Student: The target is a thiosulfate sulfurtransferase from Plantibacter, possibly just one domain of it, and the binder is a nanobody, with each chain numbered sequentially.

Target sequence: MLPTTVVIRAAASYGGRMTSTHAPFLVDPLVSTQWLADHLGSESLIVLDASVVELPPLDDGPVRLVSGYDLYLFDGHVPGAVFVELLDTGRGLGASSAEEVRRGAAAIGVTEQHTLVLYDQLDGRSAERLRAALTGAGYERVALLDGGLGRWRSEARELRFGRPDGSFGA

Starting nanobody: ELQLVESGGGLVQAGGSLTVSCAASGFTFSDYSMGWSRQAPGKERELVAYISVLGYTWYEDTVKGRFTISRDNAKNTLYLQMNSLKPEDTAMYYCARLPQGDLDDDYWGQGTQVTVSG

A model of the two together, with the target as the first chain:
Amino acid sequence: MLPTTVVIRAAASYGGRMTSTHAPFLVDPLVSTQWLADHLGSESLIVLDASVVELPPLDDGPVRLVSGYDLYLFDGHVPGAVFVELLDTGRGLGASSAEEVRRGAAAIGVTEQHTLVLYDQLDGRSAERLRAALTGAGYERVALLDGGLGRWRSEARELRFGRPDGSFGA
Amino acid sequence: ELQLVESGGGLVQAGGSLTVSCAASGFTFSDYSMGWSRQAPGKERELVAYISVLGYTWYEDTVKGRFTISRDNAKNTLYLQMNSLKPEDTAMYYCARLPQGDLDDDYWGQGTQVTVSG
């Protein structure tokens, strides 16, 4: 019996591990909903909600973008997730400069020791934009939640509502 | 200038119904999530109903099933239909424009009094 030829492909692992020079472009790192559920509450993990809402144009105007903050508050979020206001392009994690992005990350307690898991409540485009901003600012441990909040919700996993203190505001 | 003007409050007997309205101006109404807060004497103001820019609604537990929030973006108007009213619903009702993000401010009007007797 001939030895079985096993083609071992390096799987993309969380944490940005690079494959050999022969590997194709890797898809951005993803973590499963089960992985995230198992690691919630870890001090080395920060979960970011990057939701933005796209509204149809008024008359002949452009597509309108509004904050996803009301989705975070009232449609729910992953336990412990921090809302990121991507529409504020002058400062914070929505800023266009790497220096302002780093300042915004530091303001919410992000260090280079943290793993960041990102999602949004729609189609994942905002979460990918935030990942690009963080990666461009030098953060290497940045992953997307596979299937986003939609899969998390469809699996009946725990959701939190309101602000971090449990209030809804107004 | 941003304005939120509530109307439609009044005295109603327990078990009765009442609709309060809010006329909004000075901002693009359809871009904001809106809500109704209330404040009873000696109590803190609380959000009782919310409607998102997408039309999703939320209700505080004690009013769920009795209150219905709605909006008419063409008329820049927010509504709260209150049915099966109870004396504990007695409060000043405020129209609220909810923040766009955690660093934005909420805004509310002068309020309209709802008094439920009996």

What is the site like?

Tutor: It centres on a target helix carrying Tyr69, Asp70, Leu71, Leu73, Phe74 and Asp75, with neighbouring strands and the tail around Phe168. All structures and binding effects here are computed rather than measured.

Student: The first step changes binder Tyr56 to Phe in CDR2 and Asp102 to Ser in CDR3. Tyr56 grazes target Asp75, and Asp102 rests on target Tyr69. Does this weaken binding?

Tutor: No, it is predicted to strengthen it, and this becomes the working design. The pose shifts: Phe56 lies against target Asp70, Leu71 and Phe74, Ser102 only brushes Tyr69, and binder Ser52 replaces Ser33 in hydrogen bonding to Asp70. A ring without a hydroxyl may suit that largely nonpolar patch, but neither substitution is isolated.

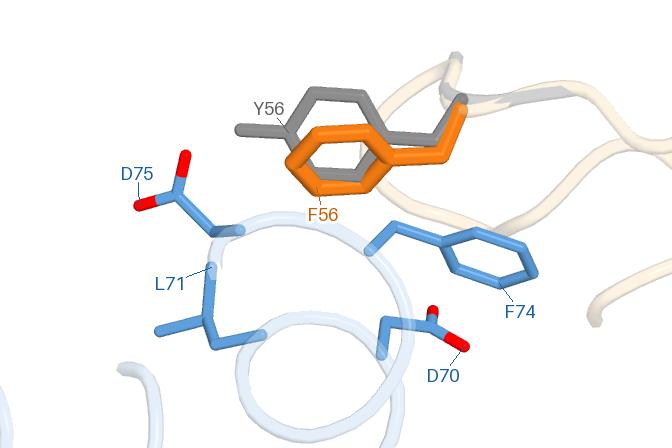
Binder Tyr56 to Phe is shown beside target Asp70, Leu71 and Phe74, with the old side chain gray, the new one orange and target residues blue. The close-ups each come from a single predicted structure, whose polar contacts are dashed; the text counts only contacts that most of the models share.

Student: Binder Leu54 sits against target Val53 and Leu71. Is Leu54 to Trp expected to keep, gain or lose binding?

Tutor: Likely to lose it. No reliable pose emerges, so I can only infer that the indole is too bulky there.

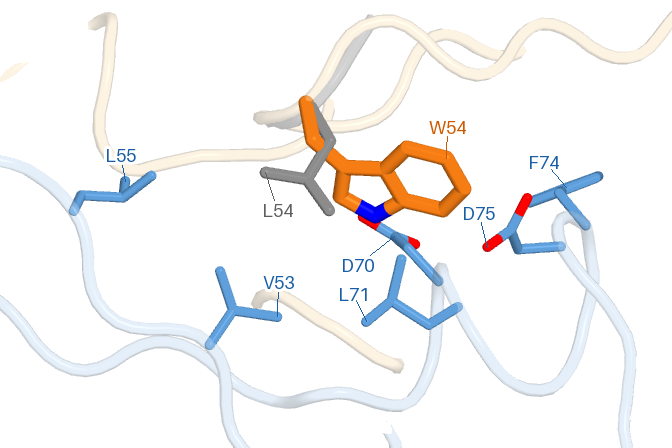
Binder Leu54 to Trp is shown with target Val53, Leu55 and Leu71.

Student: Take binder Thr28 to Ser in CDR1 with Leu103 to Gln in CDR3. Thr28 skims target Leu58, while Leu103 nestles among target Tyr69, Leu73, Arg163 and Phe168. Gain or loss?

Tutor: A predicted loss. The binder shifts, Ser28 has no lasting contact, and Gln103 merely grazes target Arg91. Losing leucine's nonpolar packing is a plausible cause, though Ser28 may contribute.

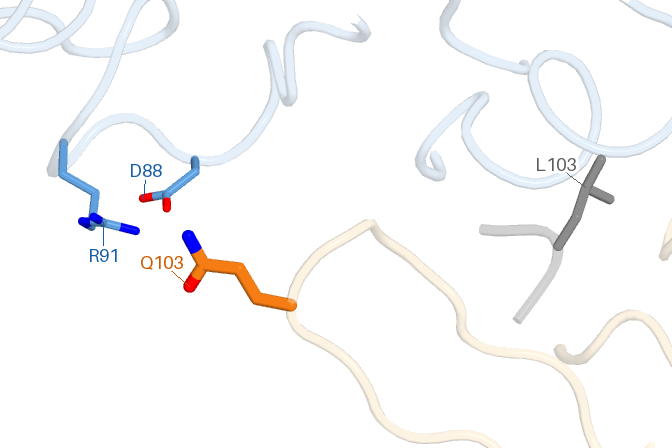
Binder Leu103 to Gln is shown with target Asp88 and Arg91.

Student: Would you keep or drop binder Thr28 to Ile alone, given threonine's faint contact with target Leu58?

Tutor: Either way; predicted binding hardly moves, so the working design retains Thr28. Ile28 does settle against Leu58, but that contact apparently adds little.

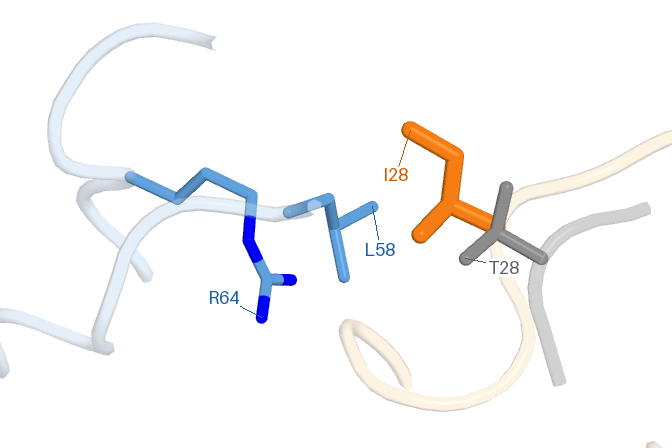
Binder Thr28 to Ile is shown with target Leu58 and Arg64.

Student: Does binder Leu103 to Asn weaken binding? It replaces the leucine lying against target Tyr69, Leu73, Arg163 and Phe168.

Tutor: Yes, in the prediction it does. The pose moves, and Asn103 hydrogen bonds to target Asp88 instead. That polar bond seemingly cannot repay the loss of hydrophobic packing.

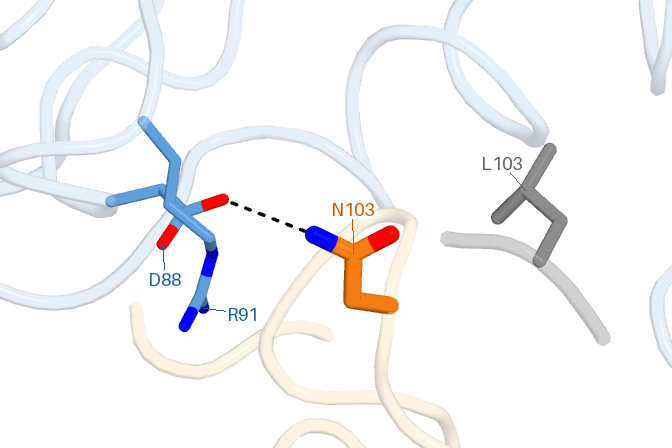
Binder Leu103 to Asn is shown with target Asp88 and Arg91.

Student: Consider binder Ser33 to Asn with Leu54 to Ile. Ser33, in CDR1, brushes target Asp70, and Leu54 meets target Val53 and Leu71. Should binding hold, rise or fall?

Tutor: It is expected to fall sharply, with no dependable pose. A longer side chain at 33 or earlier branching at 54 might disturb the fit by the helix, but I cannot separate them.

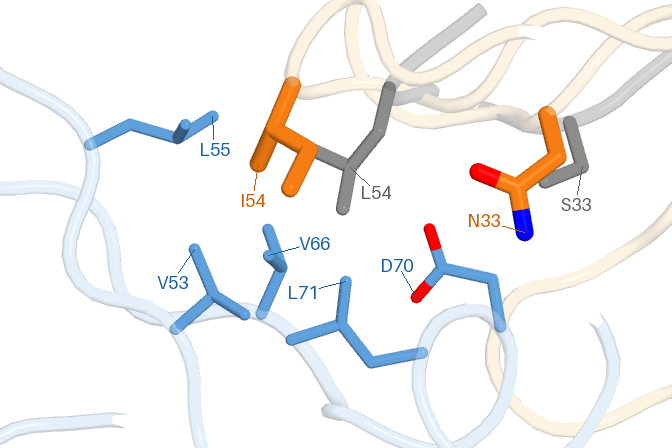
Binder Leu54 to Ile and Ser33 to Asn are shown with target Val53, Asp70 and Leu71.

Student: Is binder Thr28 to Ile with Leu103 to Phe a gain or a loss? Thr28 just reaches target Leu58, and Leu103 contacts target Tyr69, Leu73, Arg163 and Phe168.

Tutor: A loss, as modelled. Ile28 rests on Leu58, while Phe103 lies on target Phe168 and Gly169, giving up leucine's other partners. Since Ile28 alone looks neutral, Phe103 is the likely cause, suggesting that shape matters here as well as hydrophobicity.

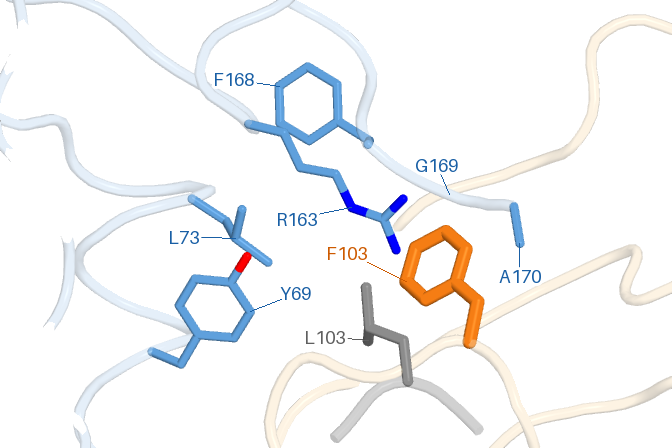
Binder Leu103 to Phe is shown with target Tyr69, Leu73, Phe168 and Gly169.

Student: Another step combines binder Ser30 to Asp, Leu54 to Ile and Leu103 to Gly. Ser30 grazes target Arg64, and the leucines occupy their patches around target Leu71 and Leu73, respectively. Keep or drop?

Tutor: Drop it; predicted binding suffers. In a shifted pose, Asp30 only skims target Leu55, Leu58 and Arg64, Ile54 scarcely reaches target Val53 and Leu55, and Gly103 holds no steady contact. Reduced packing at both leucine positions probably contributes.

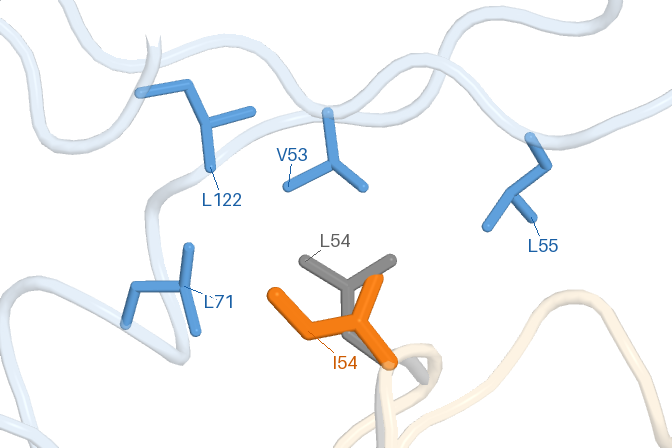
Binder Leu54 to Ile is shown with target Val53, Leu55 and Leu71.

Student: Does binder Ser102 to Thr with Leu103 to Val weaken binding? Ser102 lightly touches target Tyr69, part of the cluster holding Leu103.

Tutor: Yes, the predicted loss is large, and no pose is trustworthy. Valine may be too short for that cluster, or adjacent beta-branched residues may distort the loop.

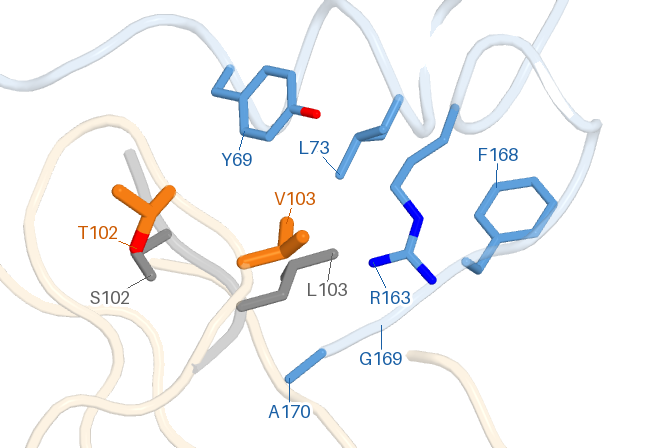
Binder Leu103 to Val and Ser102 to Thr are shown with target Tyr69, Leu73 and Phe168.

Student: Binder Ser52, in CDR2, sits against target Asp70 and hydrogen bonds to it. Would Ser52 to Lys keep, gain or lose binding?

Tutor: It is predicted to lose a great deal, and the binder cannot be placed reliably. Lysine complements aspartate's charge, but there is probably room only for something small.

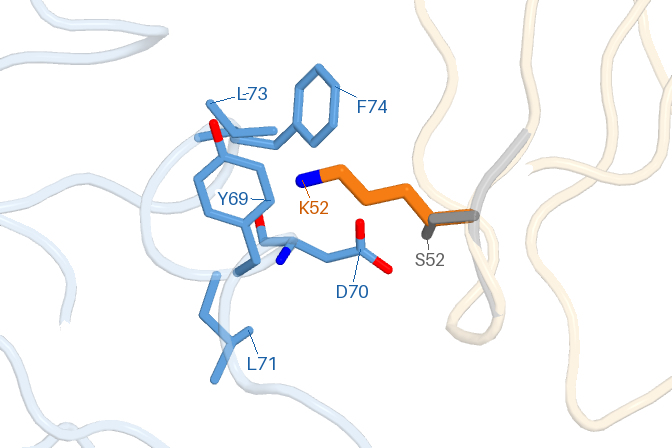
Binder Ser52 to Lys is shown with target Asp70, Leu71 and Phe74.

Student: What about binder Phe56 to Asp with Gly101 to Ala? Phe56 covers target Asp70, Leu71 and Phe74, while Gly101 brushes target Ser67, Tyr69 and Glu85. Gain or loss?

Tutor: A computed loss. The pose shifts, and although Ala101 fits against target Tyr69, Phe83 and Glu85, Asp56 ends up near target Asp75. Charge repulsion and the missing ring plausibly outweigh whatever alanine adds.

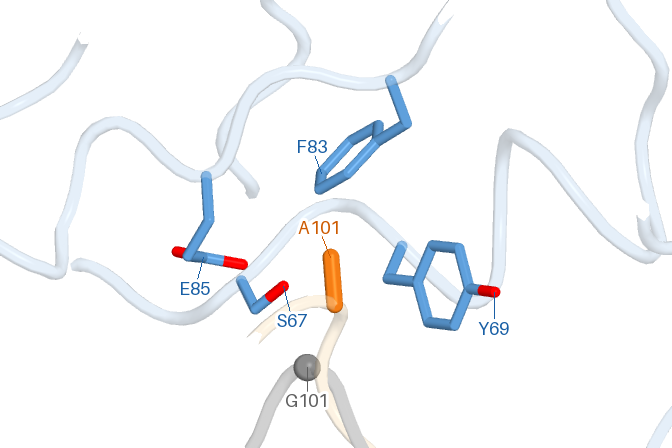
Binder Gly101 to Ala is shown with target Tyr69, Phe83 and Glu85.

Student: Binder Pro99, in CDR3, has no stable contact with the target. Would you keep or drop Pro99 to Arg?

Tutor: Keep it; predicted binding improves, and it joins the working design. Arg99 has no stable contact either, so its own contacts don't explain the result. Elsewhere, binder Asp31, Ser33 and Val53 pick up target Val66, Asp70 and Leu55, respectively, while binder Gln100 leaves Val66. Removing proline may let the loop settle differently.

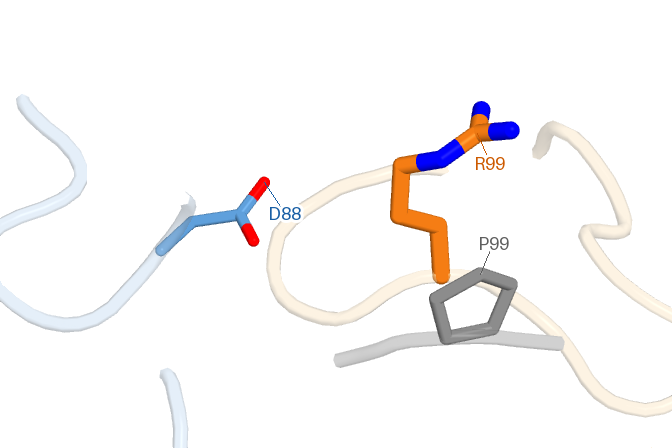
Binder Pro99 to Arg is shown with target Asp88.

Student: Do binder Ser30 to Trp, Arg99 to His and Ser102 to Phe together weaken binding? Ser30 now skims target Leu55 and Arg64, Arg99 has no steady partner, and Ser102 grazes target Tyr69.

Tutor: Yes, severely, by the prediction, which offers no credible pose. Large rings replacing serines could crowd the interface, but no single substitution can be blamed.

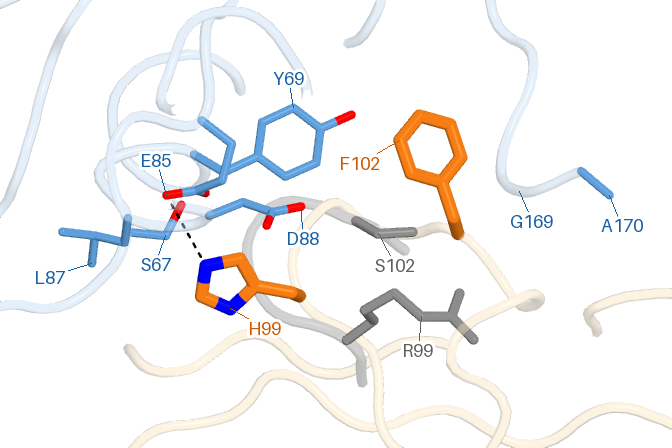
Binder Arg99 to His and Ser102 to Phe are shown with target Tyr69, Glu85 and Asp88.

Student: Consider binder Thr28 to Ile, Phe56 to Trp and Asp105 to Pro. Thr28 brushes target Leu58 and Arg64, Phe56 now rests on target Phe74 and Asp75, and Asp105, in CDR3, has no lasting contact. Should binding hold, rise or fall?

Tutor: It is expected to rise, and all three enter the working design. Ile28 meets Leu58, Trp56 spans target Asp70, Leu71, Phe74 and Asp75, and Pro105 finds no steady partner. Hydrogen bonds appear from binder Tyr50 to target Phe168's backbone and from binder Leu54's backbone to Asp70, while binder Ser33 and Tyr50 lose theirs to Asp70. The broader ring may cover the helix better, though proline could also help by stiffening CDR3.

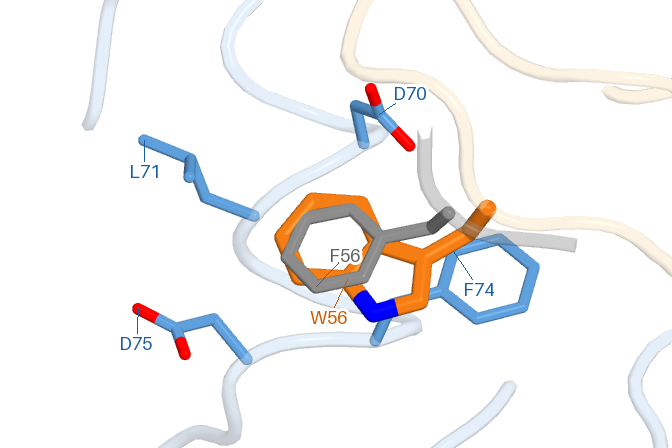
Binder Phe56 to Trp is shown with target Asp70, Leu71, Phe74 and Asp75.

Student: Is binder Tyr50 to Ile with Gln100 to Lys a gain or a loss? Tyr50, in CDR2, leans on target Phe74 and bonds to Phe168's backbone. Gln100, in CDR3, lies on target Ser67 and hydrogen bonds to its backbone.

Tutor: A large predicted loss, without a convincing pose. Isoleucine lacks tyrosine's ring and hydroxyl, and lysine lacks glutamine's amide, so either could be responsible.

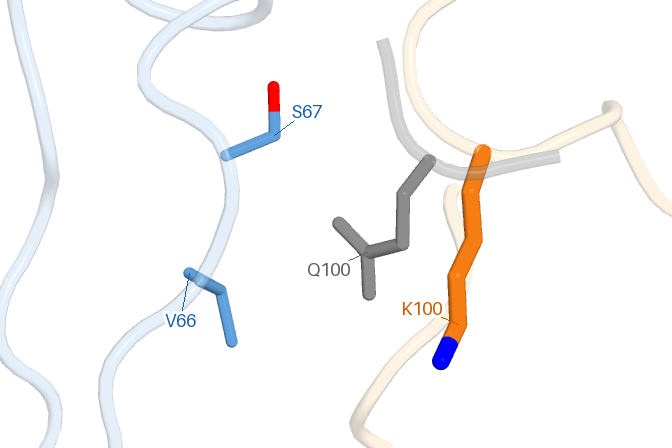
Binder Gln100 to Lys is shown with target Val66 and Ser67.

Student: Which design comes out best overall?

Tutor: The one carrying Ile28, Trp56, Arg99, Ser102 and Pro105. It is predicted to bind far better than the start, with moderate confidence in its interface.

Its sequence: ELQLVESGGGLVQAGGSLTVSCAASGFIFSDYSMGWSRQAPGKERELVAYISVLGWTWYEDTVKGRFTISRDNAKNTLYLQMNSLKPEDTAMYYCARLRQGSLDPDYWGQGTQVTVSG

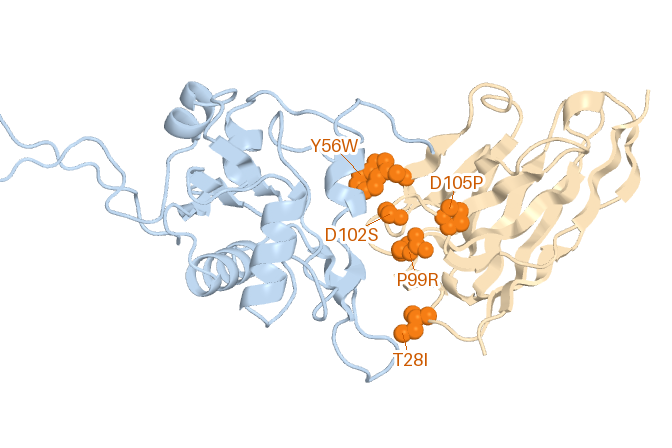
The whole final complex is shown with the target pale blue, the binder pale orange and side chains that differ from the start as orange spheres.

Student: What does this target want from a binder?

Tutor: The predictions favor an aromatic without a hydroxyl at binder position 56, Trp in the best design, over target Leu71 and Phe74. They favor leucine at 54, against target Val53 and Leu71, and at 103, against target Leu73 and Phe168. Polar contacts accompany that packing: small binder Ser52 bonds to target Asp70, binder Tyr50 and Gln100 bond to target backbone, and binder Asp31 forms a salt bridge with target Arg64. Arg is preferred to Pro at binder position 99, apparently indirectly.

In the binder, the predictions argue against Lys at 52, Trp at 54, and polar, smaller or aromatic replacements for Leu103. Less certainly, since the substitutions come in combinations, they discourage an acid at 56, large rings at 30 and 102, and replacing Tyr50 and Gln100.